Minibinder design against a Nitrospirota NADH dehydrogenase

The binder covers a mostly helical patch, with adjoining loops, on an NADH dehydrogenase from Nitrospirota (the sequence may be just one domain). The patch mixes aromatic rings, small residues and charged side chains, and the 82-residue minibinder meets it with its second and third helices. All structures and outcomes here are computed, so each verdict reflects a prediction rather than an assay.

Target sequence: MTEKMEKQLGTILRKYNREEGNVISILQDLQKKFGHVPREAVYWFSDRLNIPASTFFGVATFYSQFHLKPRGRHIITACLGTACHVRGAVPVEHRIREHLSLGKGEDTTKDMHYTVESVACMGACSLAPVIRIDKKIHSNVLPEEVGNILDESRGIKKR

Starting binder: SRLSPSEKARIARRYQKFSEELKRRVREARGASEAEILRIVMEALEAAEKSFESKEAARFFMLLYMRNWRRMAAFFRAVLAQ

Here is the predicted structure of the unmutated complex.
């Protein structure tokens, strides 16, 4: 743990007492500060507040708002519901991962630019295959279009 | 860390048994409140954490739990949706 990170944790610590009722608030502050809940920070707070680390991790894994790994600057959401599946969503999702050079079990690019997640698509059958990059929705996506869509979202012009 | 490959393998087997048992307990609590399911999860995790004689072993166990957090969270949501 760096000196900078320890100073940041100290600032957060001063807001709270040793009560377990503060666990959610501490996790929220960690996520706001770091973009996710760092494991080192949980153990740091656990030691200083004399609260079991399992209390922090139990809460953090139970509530979906908490992210336990760093997330990329931009979130790509691929819809893999039944209607999207029939219309070719799996090849599209696969092409996204290939374009981003994501290995098995990896969801975030090494440069921390993208995180890929998949969801069930339950109401956009006529728009399938659908991907979302942050707030922008791309419908009727073909696998061969994925490279251009991702390059444009990053500001890379294709020649 | 100080954990040997054989120690890590032993902890991984304990994690697998823990995971199966936790899922079974949560599944058996189908229909319970969100608070009751969280209590089950928290009690199981705390008991597991305390069962280790070394801080290093407990931390490795918790790492294994956290590596599966998305899958576990999805399982909890599915049970609560009943």
């Amino acid at each position: 743990m760096t000196e900078k990170m320890e100073k940041q944790l100290g600032t957060i610590l001063r807001k709270y007492n040793r009560e377990e009722g503060n666990v959610i608030s501490i996790l929220q502050d960690l996520q706001k500060k770091f973009g996710h809940v760092p494991r080192e920070a949980v153990y740091w707070f656990s030691d200083r507040l004399n609260i079991p680390a399992s209390t922090f991790f139990g809460v953090a894994t139970f509530y979906s708002q908490f992210h336990l790994k760093p997330r990329g600057r931009h979130i790509i959401t691929a819809c893999l519901g039944t209607a999207c599946h029939v219309r070719g969503a799996v090849p599209v999702e696969h092409r996204i991962r290939e374009h981003l050079s994501l290995g098995k079990g990896e969801d975030t690019t090494k440069d921390m630019h993208y995180t890929v997640e998949s969801v069930a698509c339950m109401g956009a059958c006529s728009l399938a295959p659908v991907i979302r990059i942050d707030k922008k929705i791309h419908s009727n996506v073909l696998p061969e279009e994925v490279g251009n869509i991702l390059d444009e979202s990053r500001g890379i012009k294709k020649r | 860390s100080r954990l040997s490959p054989s120690e890590k393998a032993r902890i991984a087997r304990r994690y697998q048994k823990f995971s199966e048992e936790l899922k079974r307990r949560v599944r058996e609590a189908r229909g319970a409140s969100e608070a009751e399911i969280l209590r089950i999860v928290m009690e199981a995790l705390e008991a597991a954490e305390k069962s280790f004689e070394s801080k290093e072993a407990a931390r490795f166990f918790m790492l294994l739990y956290m590596r599966n957090w998305r899958r576990m969270a999805a399982f909890f949501r599915a049970v609560l949706a009943q």

Each step makes one or more swaps in the parent, meaning the best design so far, and is compared with it.

Step 1. Binder Glu34 to Asn and Leu45 to Gln are made together. Glu34 rests against target Phe62, and Leu45 grazes target Ser54 and Gly58. The pair makes for a much worse predicted binder, with no reliable placement on the target. Both swaps remove nonpolar surface, which may matter, but there are no new contacts to interpret and neither swap can be singled out.

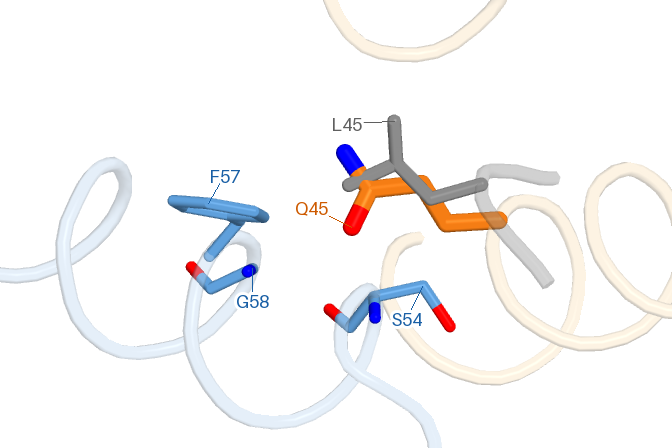
Leu45 to Gln near target Ser54, Phe57 and Gly58, with the old side chain gray, the new one orange and target residues blue. Each close-up shows one of several predicted models, with close polar atoms joined by dashes; the text counts only contacts that most of the models share.

Step 2. The swap is binder Met42 to Pro, in helix 2, where the methionine lies over target Thr55 and Gly58. Predicted affinity falls relative to the parent. Proline only brushes those residues and Ser54. Binder Glu49 loses some of its hold on target Ser54, although binder Leu80 reaches target Phe62. Proline has little reach and cannot donate a helical backbone hydrogen bond, and either could contribute.

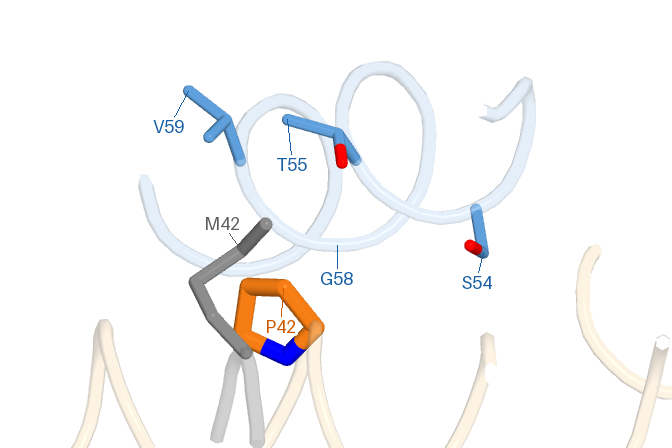
Met42 to Pro beside target Ser54, Thr55, Gly58 and Val59.

Step 3. Binder Met42 to Ala changes the same contact with target Thr55 and Gly58. It would seem that this leaves predicted affinity far lower, and the complex cannot be modelled with confidence. Alanine suits helices, so lost side-chain contact is the likelier cause: glycine leaves room on the target surface that a methyl group hardly fills. Why alanine fares worse than proline is unclear.

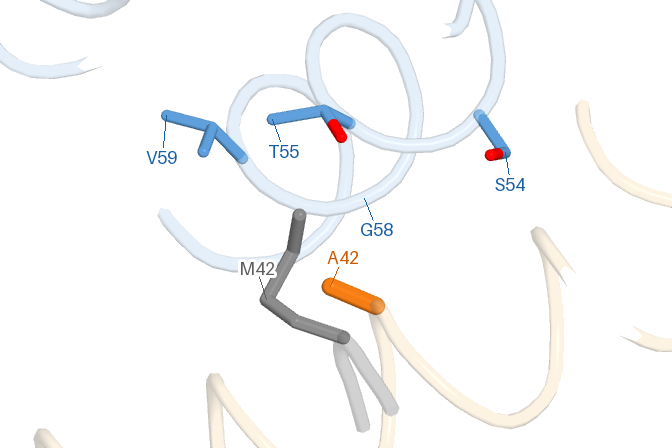
Met42 to Ala beside target Ser54, Thr55, Gly58 and Val59.

Step 4. Helix 3 of the binder takes Leu63 to Asp and Ala73 to Ser. The old residues make only glancing contact, with target Arg39 and Thr61 respectively. The swaps make for a better predicted binder, and this design becomes the parent. Asp63 forms a salt bridge with target Arg39 and a hydrogen bond with Tyr43, while Ser73 hydrogen-bonds to the backbone of target Thr61. Binder Leu80 gains contact with target Phe62, and binder Trp69 leaves Thr61. Each swap gives a polar target group a partner, so either or both may account for the gain.

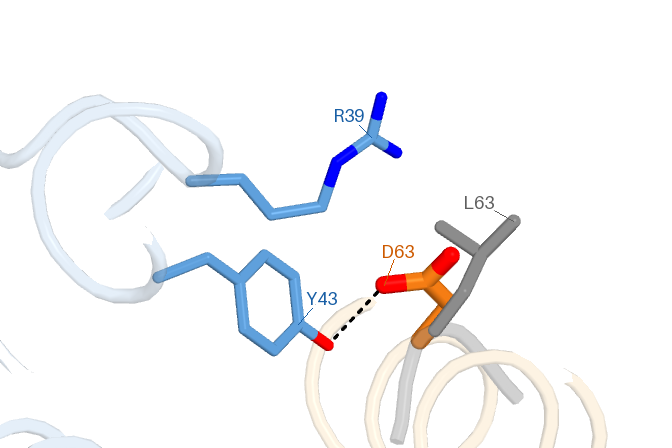
Leu63 to Asp with target Arg39 and Tyr43.

Step 5. The binder swaps are Leu38 to Arg, Tyr65 to Phe and Arg77 to Leu. Leu38 sits against target Phe62 and Tyr63, Tyr65 touches and hydrogen-bonds to target Thr61, and Arg77 skims target Ser64. Computed affinity falls, so the parent stays. Arg38 keeps Phe62 but loses Tyr63, Phe65 lacks the hydroxyl that bonded to Thr61, and Leu77 has no lasting contact. A charge beside the aromatic rings and the missing hydrogen bond are both plausible costs.

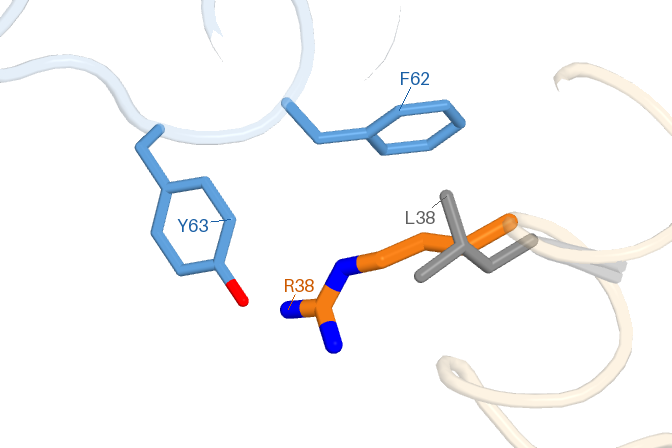
Leu38 to Arg near target Phe62 and Tyr63, with the old binder laid onto the new pose.

Step 6. Binder Met42 to Phe comes with Glu46 to Asp and Leu80 to Val. Met42 now covers target Thr55, Gly58 and Val59, Glu46 is at the fringe of target Pro52 and Ser54, and Leu80 leans on target Phe62. Predicted affinity comes out far lower. Phe42 and Asp46 keep the same neighbours, but the shorter Val80 scarcely reaches Phe62, and binder Asp63 loses its bond to target Tyr43. A rigid ring may fit poorly at position 42, though these modest contact changes do not explain so large a drop.

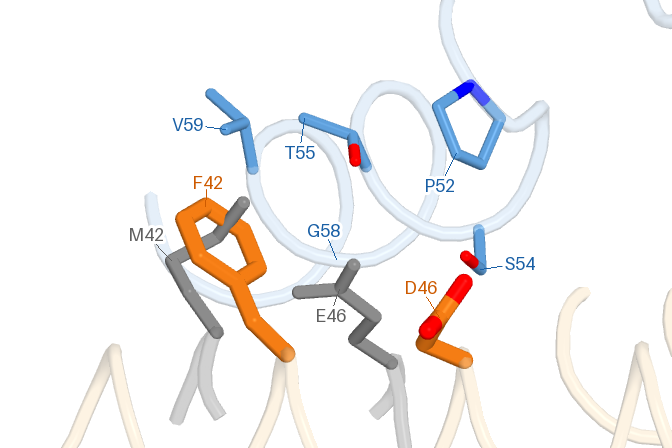
Met42 to Phe and Glu46 to Asp near target Pro52, Ser54, Thr55, Gly58 and Val59.

Step 7. This step combines binder Leu45 to Phe, Lys55 to Asn and Met62 to Tyr. Leu45 lightly touches target Ser54 and Gly58, Lys55 forms a salt bridge with target Asp47, and Met62 nestles against target Ser54 and Phe57. The result is a much worse predicted binder with no dependable docked structure. Two added rings could crowd the area around Ser54, and asparagine cannot keep the salt bridge, but their effects cannot be separated.

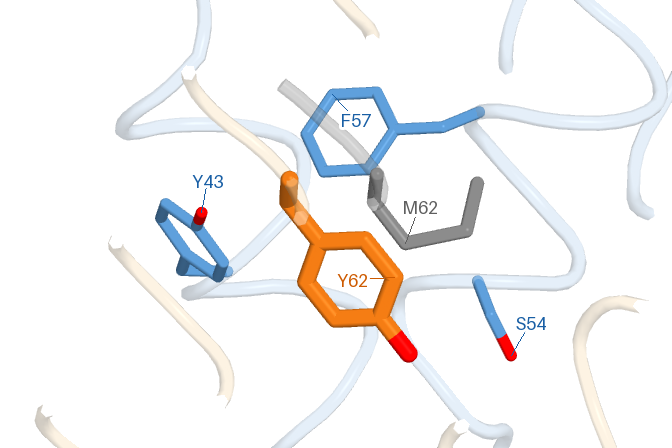
Met62 to Tyr near target Tyr43, Ser54 and Phe57.

Step 8. Binder Arg59 to Tyr replaces a residue that lies along target Tyr43, shares a backbone hydrogen bond with it and forms a salt bridge with target Asp47. For this variant, modelled affinity falls. Tyrosine still touches Tyr43 but makes neither polar link. This lone swap suggests that covering the ring is not enough, and that arginine's long, positively charged side chain suits the neighbouring acid.

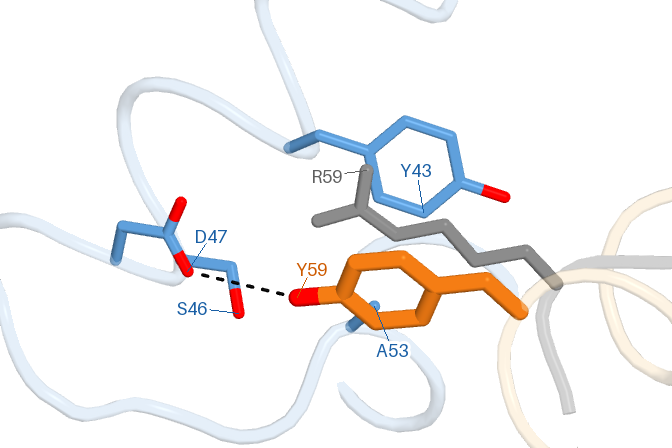
Arg59 to Tyr with target Tyr43, Ser46, Asp47 and Ala53.

Step 9. Binder Met62 to Leu alters the side chain facing target Ser54 and Phe57. It would seem to leave predicted affinity higher, and the variant becomes the parent. Leucine keeps both contacts and adds target Ala53. With no other swap involved, the gain belongs to this position, probably because the branched, less flexible side chain fills the space more snugly.

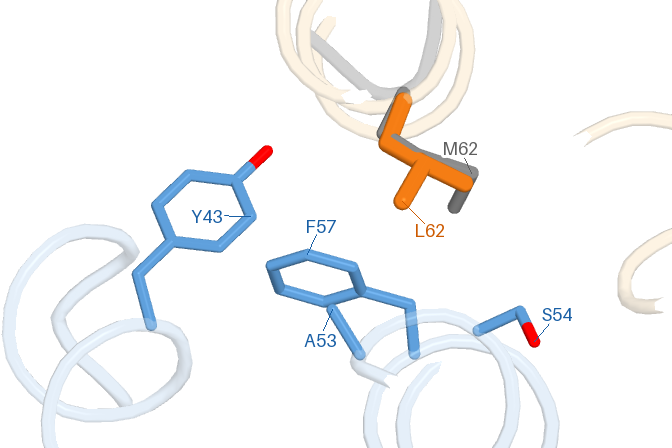
Met62 to Leu with target Tyr43, Ala53, Ser54 and Phe57.

Step 10. The binder receives Asp63 to Phe, Met66 to His and Arg77 to Tyr. Asp63 bonds to target Arg39 and Tyr43, Met66 spans target Arg39, Phe57, Thr61 and Leu68, and Arg77 here hydrogen-bonds to the backbone of target Phe62. These swaps make for a much worse predicted binder. Phe63 touches Arg39 without either polar bond, and Tyr77 makes no consistent contact. His66 gives up Phe57 and Thr61 while gaining target Lys69 and a hydrogen bond to the Leu68 backbone. Losing the charge pair at position 63 is one likely cost among several.

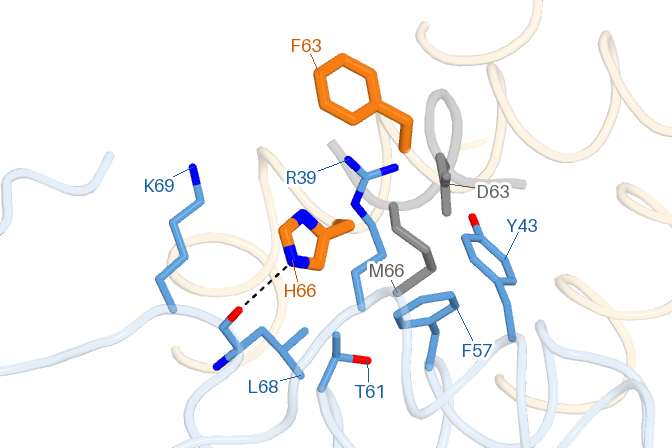
Met66 to His and Asp63 to Phe among target Arg39, Tyr43, Phe57, Thr61, Leu68 and Lys69.

Step 11. The swaps are binder Ile37 to Met, Met42 to Ser and Arg59 to Val. Ile37 contacts target Phe62, Met42 covers target Thr55, Gly58 and Val59, and Arg59 engages target Tyr43 and Asp47. Expected affinity falls against the parent. Met37 retains Phe62, but Ser42 only grazes Gly58, and the new valine touches Tyr43 without polar bonds. Binder Lys55 also loses its bridge to target Asp47. The decline agrees with the earlier lone swaps that shortened position 42 or removed the charge at 59.

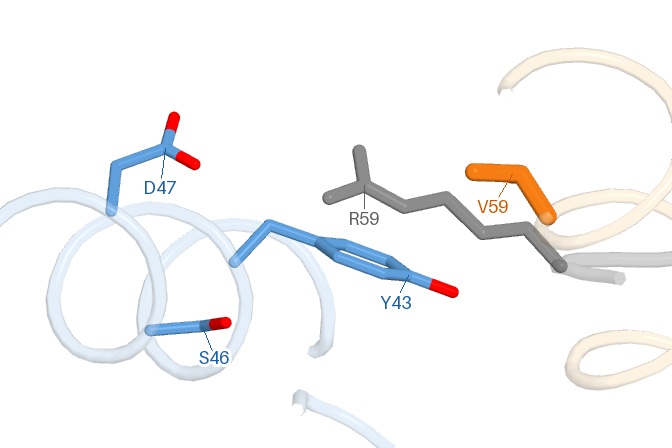
Arg59 to Val with target Tyr43, Ser46 and Asp47.

Step 12. Binder Glu34 to Leu changes a residue that rests against target Phe62. Predicted affinity ends up lower. Leucine still meets the ring, while binder Phe76 loses target Thr61 and binder Glu49 gains target Pro52. These shifts offer no clear explanation, but a more hydrophobic residue beside an aromatic ring is evidently no guarantee of improvement.

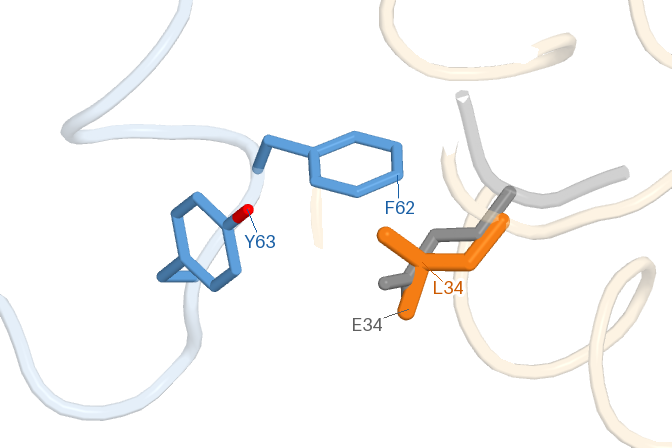
Glu34 to Leu near target Phe62 and Tyr63.

Step 13. Binder Glu34 to Arg joins two reversions, Leu62 to Met and Ser73 to Ala. Glu34 touches target Phe62, Leu62 sits on target Ala53, Ser54 and Phe57, and Ser73 bonds to the backbone of target Thr61. The combination makes for a worse predicted binder. Arg34 only skims target Phe62 and Tyr63, Met62 loses Ala53, and Ala73 cannot make the side-chain hydrogen bond. Step 9 suggests that the return to methionine explains at least part of the loss.

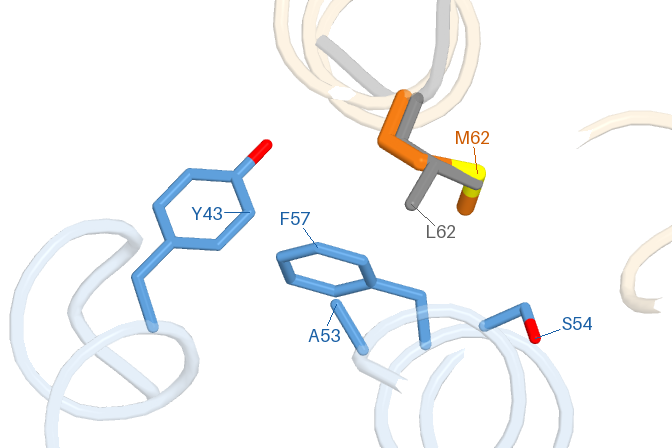
Leu62 to Met with target Tyr43, Ala53, Ser54 and Phe57.

Step 14. This variant has binder Met42 to Lys, Glu49 to Gln and Ser73 to Gly. Met42 covers target Thr55, Gly58 and Val59. Glu49 hydrogen-bonds to the target's Ala53 and Ser54 backbone and the Ser54 side chain, and Ser73 to its Thr61 backbone. Computed affinity falls. Lys42 makes only faint contacts, Gln49 keeps Ser54 but loses Ala53, and Gly73 loses its bond. Both binder salt bridges to target Asp47 also disappear. Lysine's charge probably suits the spot poorly, though the other swaps may share the cost.

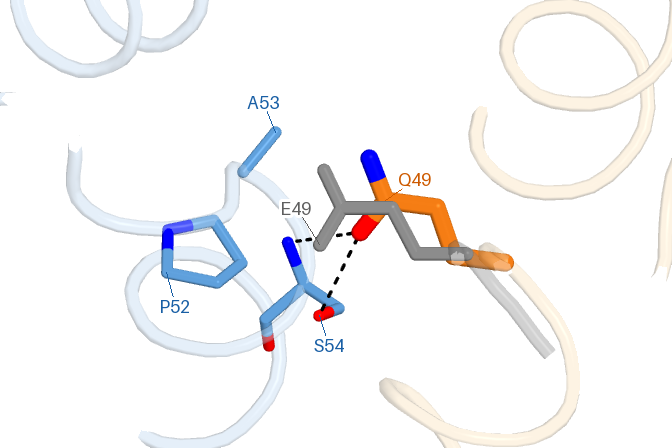
Glu49 to Gln with target Pro52, Ala53 and Ser54.

Step 15. The binder swaps are Met42 to Leu, Met66 to Ala and Arg70 to Glu. Met42 lies on target Thr55, Gly58 and Val59, Met66 on target Arg39, Phe57, Thr61 and Leu68, and Arg70 just reaches target Asp107. Together they leave predicted affinity higher, and all are carried into the new parent. Leu42 preserves the methionine's contacts, Ala66 keeps only Arg39 and Phe57, and Glu70 has no persistent partner. Binder Tyr65 gains target Phe57, while binder Arg67 comes close to target Arg39, a potentially repulsive pairing. Leucine may fit better, or alanine may let helix 3 settle, but no swap is isolated.

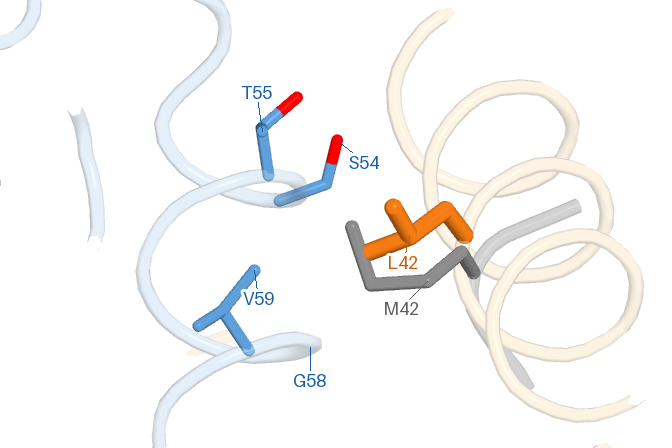
Met42 to Leu with target Ser54, Thr55, Gly58 and Val59.

Step 16. Binder Lys55 to Gln is paired with Leu62 to Tyr. Lys55 bridges to target Asp47, and Leu62 sits on target Ala53, Ser54 and Phe57. The pair makes for a worse predicted binder, so the parent stands. Gln55 has no stable contact. Tyr62 keeps Phe57 and hydrogen-bonds to the Ser54 backbone but loses Ala53, and binder Leu38, Leu42 and Glu49 each shed some contact. The larger ring may shift the binder, although here, as in step 7, its effect is entangled with the loss of Lys55.

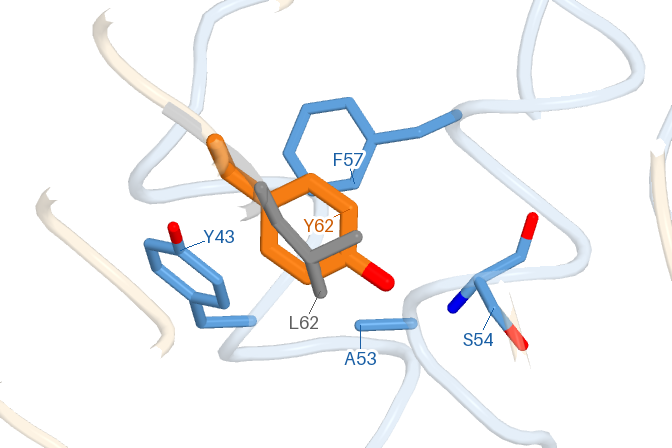
Leu62 to Tyr with target Tyr43, Ala53, Ser54 and Phe57.

The best design overall comes from step 15. It carries Met42 to Leu, Met62 to Leu, Leu63 to Asp, Met66 to Ala, Arg70 to Glu and Ala73 to Ser. It is predicted to bind far better than the starting design, with a confidently modelled interface.

Final binder: SRLSPSEKARIARRYQKFSEELKRRVREARGASEAEILRIVLEALEAAEKSFESKEAARFFLDLYARNWERMSAFFRAVLAQ

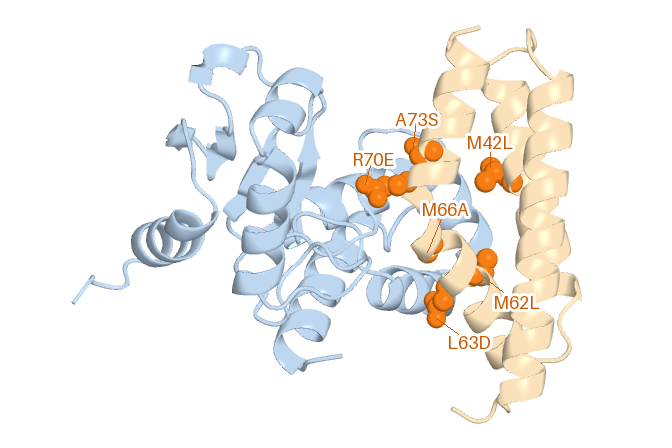
The whole final complex, with the target pale blue, the binder pale orange and the side chains that differ from the start as orange spheres.

For this target, the predictions favor medium-sized aliphatic side chains at the centre of the interface: binder Leu42 over target Thr55, Gly58 and Val59, and binder Leu62 against target Ala53, Ser54 and Phe57. Target Phe62 is surrounded by binder Glu34, Ile37, Leu38, Phe76 and Leu80, and binder Trp69 covers the target loop from Phe66 to Leu68. Alanine is enough at binder position 66 in the final combination.

Around this core, they favor matched polar partners. Binder Lys55 and Arg59 supply positive charge for target Asp47, and binder Asp63 pairs with target Arg39 and Tyr43. Binder Glu49 accepts hydrogen bonds from target Ala53 and Ser54, while the hydroxyls of binder Tyr65 and Ser73 engage target Thr61.

The predictions argue against alanine or proline at binder position 42, leucine at 34 and giving up the arginine at 59, all seen in lone swaps. With less certainty, since these came in combinations, they also disfavor polar or aromatic residues at 42, tyrosine at 62, arginine at 38, and removing the charge at 55 or 63.